The target is small ribosomal subunit protein bS20, from an unclassified Bacillota bacterium: MSQIKSQKKRNITNEKARQANASQKSTLRTACKKVAKAVEDKNLTEAKELLKAAVALIDHSVSTGLQHQNTANRQKAHLMKLVYSLEVSAKAAE

The starting binder is a nanobody: EVQLVESGGGVVQPGGSLRLSCVASRITYNLLVMAWYRQTPGNQRDWLATIFIDGSTNYADSVKGRFTVSRDNAKNTVYLQMNSLRPEDTALYYCRDILRDYWGQGTLVTVSS

Computed backbone of the complex, before any changes:
């Protein structure tokens, strides 16, 4: 009985950790999608502001151990490449 | 407020090499994307190379194959290795933080015999 209860408690704790990680990843994914949407809408000012917010969440995810630094760098580079492409296109149209 | 300081400029003969450095201080974020530019008197600054935080790069056709941009994220430093230098590479070289639109003061490169 004691061993069965300990394993059941551990399973519930593991499920809570999985749900918390999924929620944090969903929040991060949403922030990244907002950047992409602003780029799609050609709103450079909004895209830059949303980029800064997304970068802060990505950096936080490394400090809390949710993501490895290399993964975070790839995400940040991807977002910046989207914003950079919009900025270059806007300058060419001038 | 970010402060960018370029260094490594000097006088070199044609065919020579130089390595420029751009050190960033007072930053609260990692440098997401940095670029190198150069300027001759009376002209606009010309884009040369861009490097992203993941290490990926883009180059202007005029320097592709001769210049290599690299970065050391731990030191907040970006480098420009310039090989096979030509007299037309004589210019003031700048680094730029693209996201924040900050520029360094520039470092002068003179290629002449």
């Amino acid at each position: 009985m004691s061993q069965i209860k300990s394993q059941k408690k551990r399973n519930i704790t593991n499920e809570k950790a999985r749900q918390a990680n999924a929620s944090q990843k969903s929040t991060l994914r949403t922030a990244c999608k907002k950047v992409a949407k602003a780029v799609e809408d050609k709103n450079l000012t909004e895209a830059k502001e949303l980029l800064k917010a997304a970068v802060a969440l990505i950096d936080h995810s490394v400090s809390t151990g949710l993501q490895h630094q290399n993964t975070a760098n790839r995400q940040k580079a991807h977002l910046m490449k989207l914003v950079y492409s919009l900025e270059v296109s806007a300058k060419a149209a001038e | 407020e970010v402060q960018l300081v370029e260094s490594g400029g000097g006088v070199v003969q044609p065919g020579g090499s130089l390595r420029l450095s751009c050190v960033a201080s007072r930053i609260t974020y990692n440098l997401l994307v940095m670029a190198w530019y150069r300027q001759t008197p009376g002209n606009q600054r010309d884009w040369l190379a861009t490097i992203f935080i993941d290490g990926s790069t883009n180059y202007a056709d005029s320097v592709k194959g001769r210049f290599t941009v690299s970065r050391d994220n731990a030191k907040n430093t970006v480098y420009l290795q310039m090989n096979s230098l030509r007299p037309e590479d004589t210019a003031l070289y700048y680094c730029r933080d693209i996201l924040r639109d900050y520029w360094g003061q520039g470092t002068l490169v003179t290629v002449s015999s």

The site is a helical surface where the target's greasy Leu51, Val55, Met80 and Tyr84 lie among charged residues such as Lys76, Lys81 and Glu87. All three nanobody CDR loops reach it, and residues are numbered sequentially along each chain, without an antibody scheme. Nothing here is tested at the bench: structures and effects on binding are all computed.

What happens with F52E and D54Q in CDR2? The binder's Phe52 rests on the target's Met80, Lys81 and Tyr84, while its Asp54 touches Ala77 and forms a salt bridge with Lys81. Predicted affinity is far lower, and the mutant has no reliable placement. Losing an aromatic surface and relocating a negative charge could each contribute.

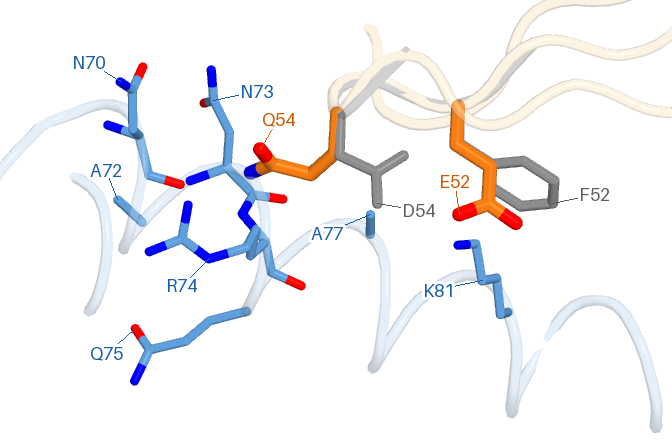
F52E and D54Q laid onto the earlier pose near Ala77 and Lys81, with old side chains gray, new ones orange and target residues blue. In every panel, a dashed line is a polar contact in that particular model; the text counts only contacts that most of the models share.

How about V33I with D54N? Val33, in CDR1, touches the target's Met80, and Asp54 pairs with its Lys81. The result is a large predicted loss, with no trustworthy pose. Asparagine keeps aspartate's shape but cannot form a salt bridge, though the extra bulk at 33 may also matter.

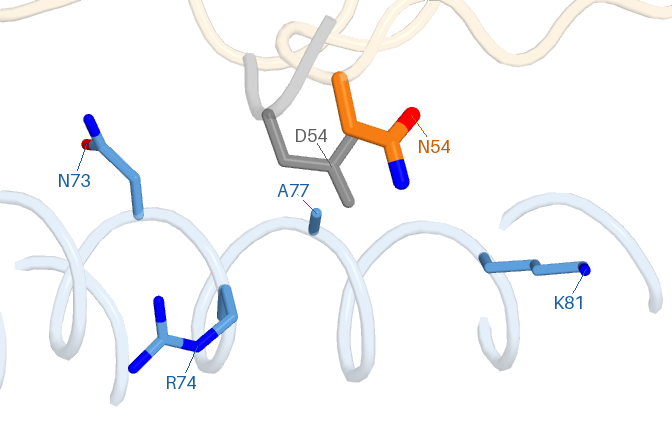
D54N beside the target's Ala77 and Lys81.

What does I53V do alone? The binder's Ile53 lies against the target's Asn73, Lys76 and Ala77. Trimming it is expected to hurt badly, and the model cannot settle on a complex. Valine is only one carbon smaller, which suggests that this contact depends on isoleucine's full reach.

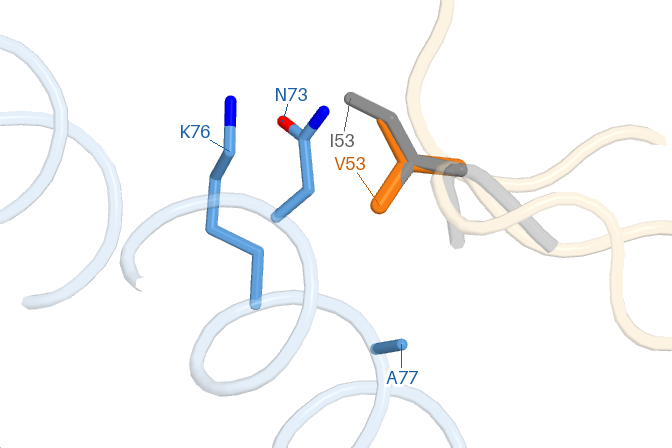
I53V with the target's Asn73, Lys76 and Ala77.

What about I98T in CDR3? Ile98 sits on the target's Met80 and Tyr84. Predicted affinity is lower, and the binding mode becomes uncertain. Threonine is smaller and more polar, so it probably covers these hydrophobic side chains less well.

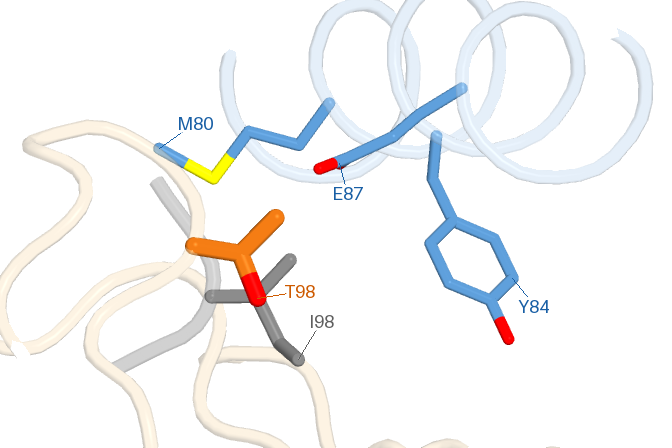
I98T near the target's Met80, Tyr84 and Glu87.

How do S56T and R96Q fare together? The binder's Ser56 hydrogen-bonds to the target's Lys81, and its Arg96 forms a salt bridge with Glu87. The pair is expected to reduce affinity sharply, and no convincing pose emerges. Glutamine gives up the charge, while threonine keeps a hydroxyl but adds a methyl that might crowd it. Either could be responsible.

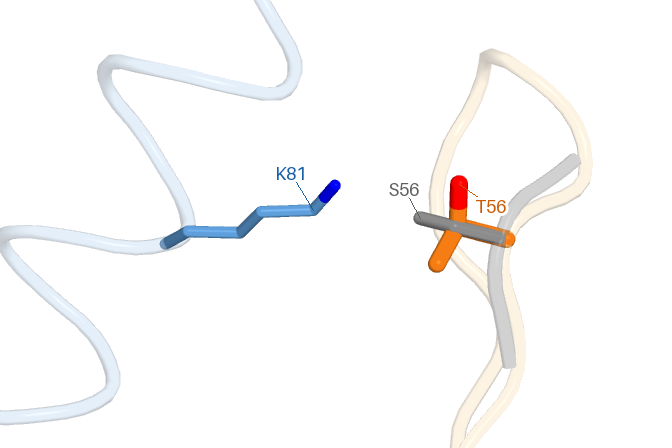
S56T laid onto the earlier pose beside the target's Lys81.

What if D54N comes with L99P? Asp54 pairs with the target's Lys81, and Leu99, in CDR3, leans on its Leu51 and Met80. This is a large predicted loss, without a dependable docking position. Besides the missing charge at 54, proline shortens a hydrophobic side chain and restricts the backbone, which may reshape the loop.

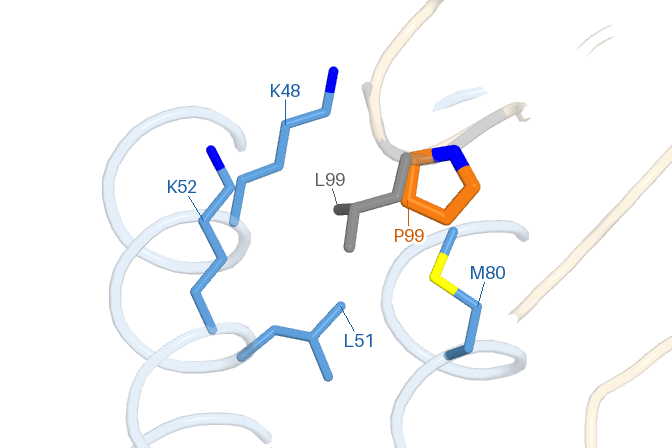
L99P laid onto the earlier pose near the target's Leu51 and Met80.

What does F52I do by itself? Phe52 spans the target's Met80, Lys81 and Tyr84. Predicted affinity falls steeply, and the mutant's position is unresolved. Isoleucine is still hydrophobic, so the likely requirement is the breadth of a flat ring, which glutamate also lacks.

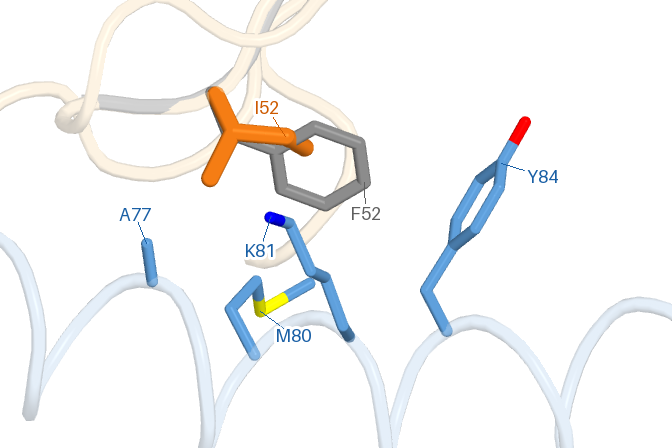
F52I laid onto the earlier pose among the target's Met80, Lys81 and Tyr84.

Where do L32M and I53P lead? The binder's Leu32 touches the target's Leu51, Val55, Lys76 and Met80, and its Ile53 meets Asn73, Lys76 and Ala77. Together the changes are expected to hurt greatly, leaving no credible complex. Proline, like valine, lacks isoleucine's reach, but methionine's share of the effect is unknown.

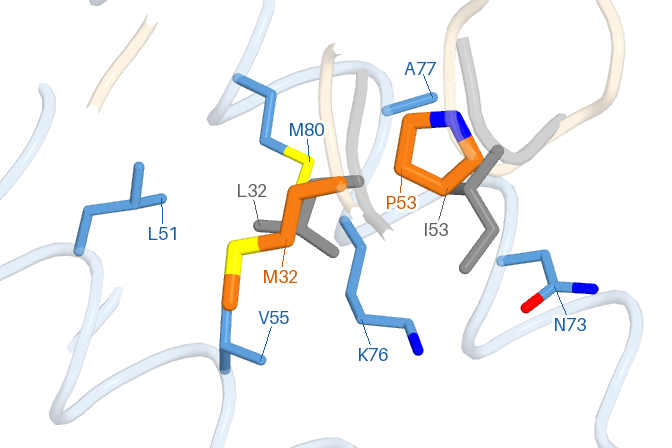
L32M and I53P with the target's Leu51, Val55, Asn73, Lys76, Ala77 and Met80.

What comes of T50V with L99I? Thr50, in CDR2, hydrogen-bonds to the target's Tyr84, and Leu99 contacts its Leu51 and Met80. Predicted affinity is much lower, and the pose is in doubt. Valine drops a hydroxyl and isoleucine moves a branch nearer the backbone, so even changes that preserve size may disturb the fit.

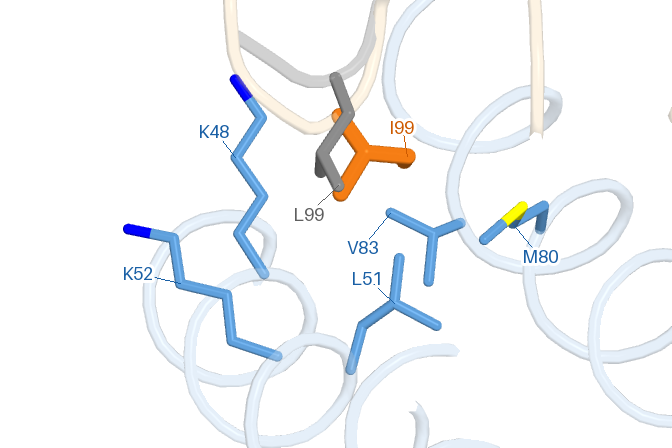
L99I near the target's Leu51 and Met80.

And two lysines, R96K and L99K? Arg96 pairs with the target's Glu87, while Leu99 covers its Leu51 and Met80. The outcome is a predicted loss, again without a secure placement. Lysine keeps the charge at 96 with less reach, and at 99 it brings a positive charge to a greasy patch bordered by the target's Lys48 and Lys52.

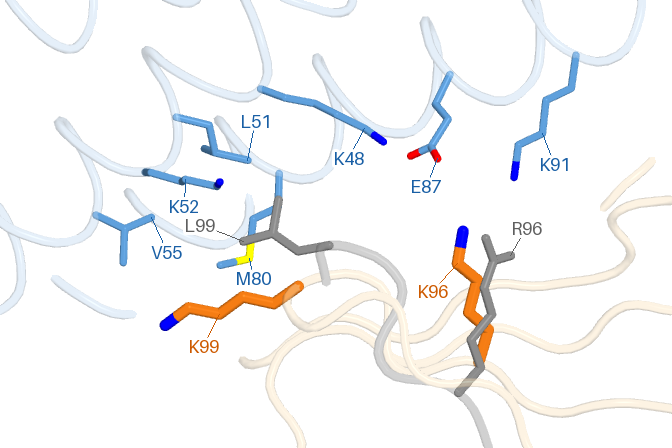
R96K and L99K with the target's Lys48, Leu51, Lys52, Met80 and Glu87.

What happens with L32D and R100Y? Leu32 touches the target's Leu51, Val55, Lys76 and Met80, whereas Arg100, in CDR3, makes no lasting contact. Predicted affinity is higher, and this mutant becomes the best design so far. Asp32 forms a salt bridge with Lys76 and still touches Met80, though it sits near the target's negative Asp59. Tyr100 settles against the target's Lys52, and the binder's Leu99 trades Met80 for Val55. Adding an acid and removing a base plausibly suits this lysine-rich surface, but neither change is tested alone.

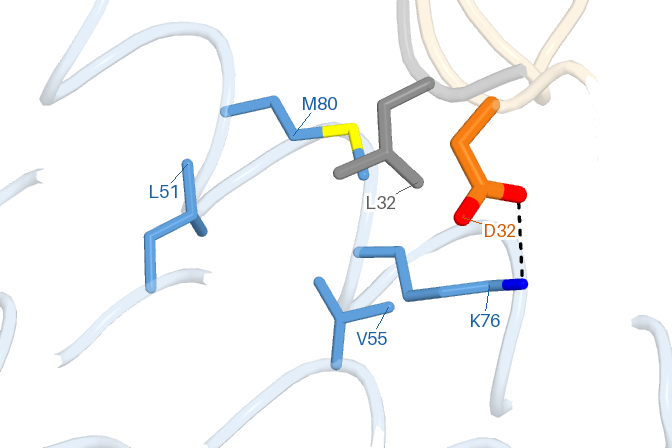
L32D among the target's Leu51, Val55, Lys76 and Met80.

From this design, what do D32E and D54S do? The binder's Asp32 and Asp54 form salt bridges with the target's Lys76 and Lys81, respectively. The changes are expected to reduce affinity greatly, and no clear binding mode remains. Glutamate's extra length may misplace one charge, while serine removes the other.

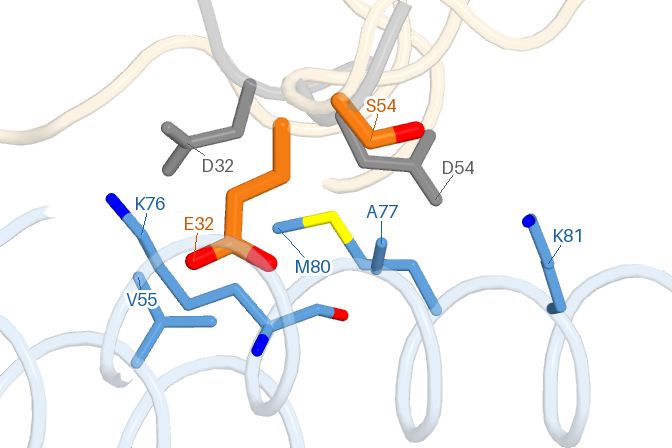
D32E and D54S laid onto the earlier pose near the target's Lys76, Met80 and Lys81.

How about N30D with T50V? Asn30, in CDR1, hydrogen-bonds to the target's Asp59, and Thr50 now only grazes its Tyr84. Predicted affinity is lower. Val50 packs against Tyr84, and the binder's framework Trp47 gains packing and a hydrogen bond there. However, Asp30 replaces its hydrogen bond with a like charge beside Asp59, and that repulsion may outweigh the new contacts.

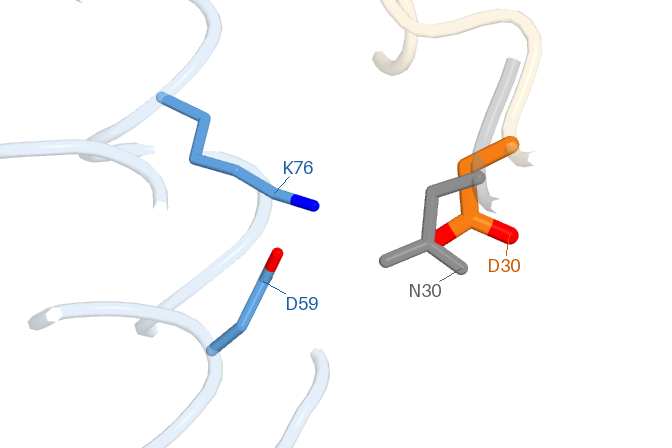
N30D with the target's Asp59 and Lys76.

What does L99S do alone? In the best design so far, Leu99 lies across the target's Leu51, Lys52 and Val55. The change brings a large predicted loss, and the model cannot place the binder with confidence. Small, polar serine probably leaves this patch uncovered.

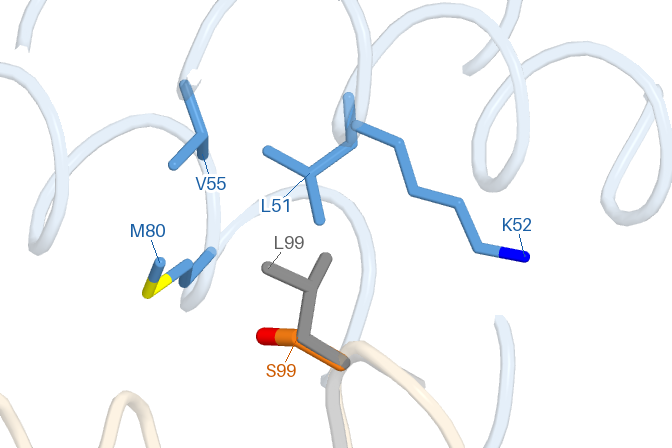
L99S laid onto the earlier pose near the target's Leu51, Lys52 and Val55.

What about R96Y with L99E? Arg96 now has only marginal contact with the target's Glu87, while Leu99 rests on its Leu51, Lys52 and Val55. This pair is expected to hurt severely, and the pose is unreliable. Even with a lysine nearby, glutamate is probably a poor cover for hydrophobic residues, though tyrosine at 96 may contribute too.

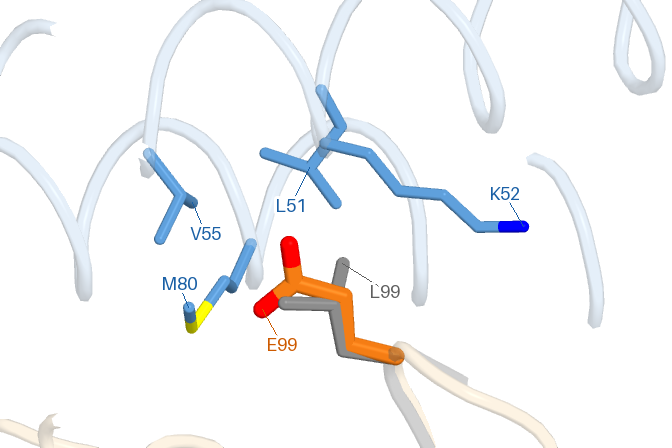
L99E laid onto the earlier pose by the target's Leu51, Lys52 and Val55.

How does V33I fare with D54H? Val33 contacts the target's Met80, and Asp54 touches its Ala77 and pairs with Lys81. Predicted affinity drops a long way, with no well-defined complex. Histidine, like the other replacements at 54, offers Lys81 no negative charge, but the effect cannot be separated from that of Ile33.

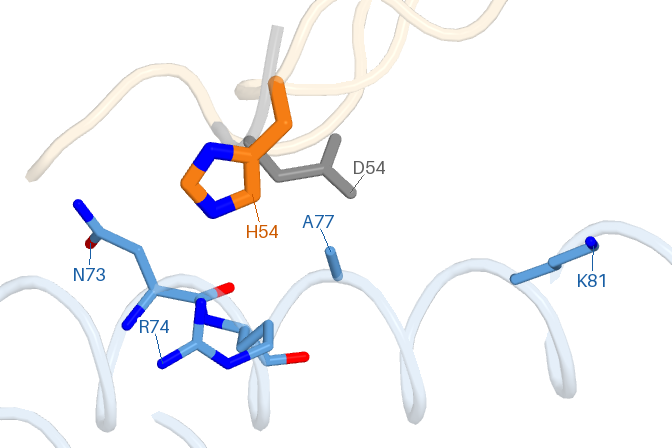
D54H beside the target's Ala77 and Lys81.

What does I98F do? At this point the binder's Ile98 touches only the target's Tyr84. The change is expected to enhance affinity, and the mutant becomes the best design so far. Phe98 contacts the target's Lys48, Val83, Tyr84 and Glu87, and its backbone hydrogen-bonds to Lys48. The binder's Asp101 also gains a salt bridge with Lys48, and its Thr50 packs against Tyr84. The ring seems to fill space that isoleucine leaves open, consistent with the predicted loss for smaller threonine.

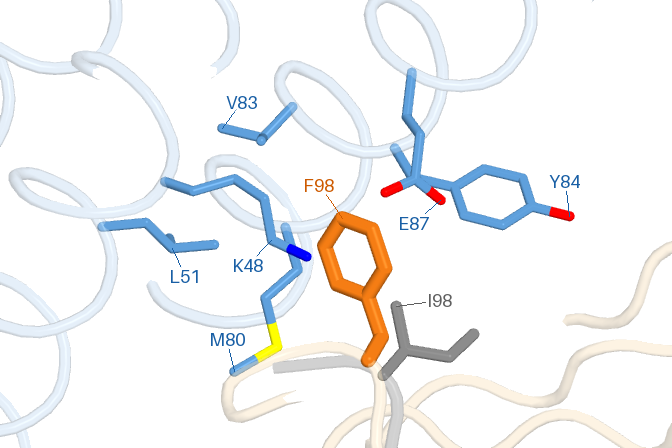
I98F with the target's Lys48, Val83, Tyr84 and Glu87.

With Phe98 in place, what do V33S and T50I do? Val33 touches the target's Met80, and Thr50 both packs against and hydrogen-bonds to its Tyr84. The pair gives a predicted gain and is kept. Ser33 still touches Met80, and Ile50 packs on Tyr84, which now hydrogen-bonds to the binder's Asn58. The binder's Phe98 and Leu99 both reach Met80, while its Asp32 moves away from the target's Asp59. Packing is lost between Asp32 and Lys76, and between Phe98 and Lys48. A smaller residue at 33 may let CDR3 close around Met80, but the two changes cannot be credited separately.

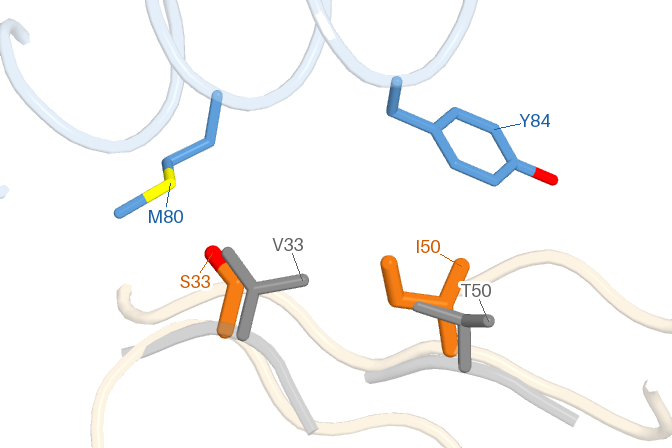
V33S and T50I with the target's Met80 and Tyr84.

That mutant is the best overall, carrying L32D, V33S, T50I, I98F and R100Y. Its predicted affinity is far higher than the starting design's, and its interface is modelled with confidence: EVQLVESGGGVVQPGGSLRLSCVASRITYNLDSMAWYRQTPGNQRDWLAIIFIDGSTNYADSVKGRFTVSRDNAKNTVYLQMNSLRPEDTALYYCRDFLYDYWGQGTLVTVSS

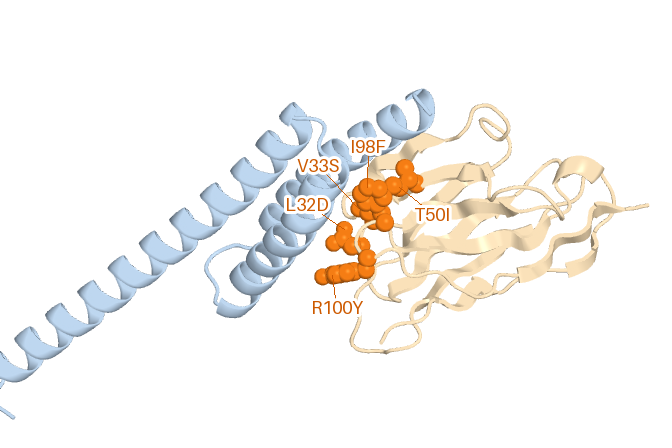
The final complex, with the target pale blue, the binder pale orange and side chains that differ from the start as orange spheres.

The predictions favor a binder that covers the target's Met80 and Tyr84 with aromatic rings at 52 and 98, supported by a small Ser33 and a hydrophobic Ile50. They also favor isoleucine at 53, against the target's Asn73 and Ala77, and leucine at 99, across its Leu51, Lys52, Val55 and Met80. Single changes give the clearest evidence for these choices at 52, 53, 98 and 99.

Around that core, the favored design meets the target's lysines with acids: Asp32 with Lys76, Asp54 with Lys81 and Asp101 with Lys48. Its Tyr100 lies against Lys52, its Ser56 and Asn58 hydrogen-bond to Lys81 and Tyr84, and its Arg96 pairs with Glu87 despite sitting near Lys48.

The predictions argue against giving up the ring at 52, shortening 53, or putting small polar residues at 98 or 99. On evidence from paired changes only, they also discourage replacing Asp54 or Arg96, putting a charge at 99, and placing an acid at 30 beside the target's Asp59.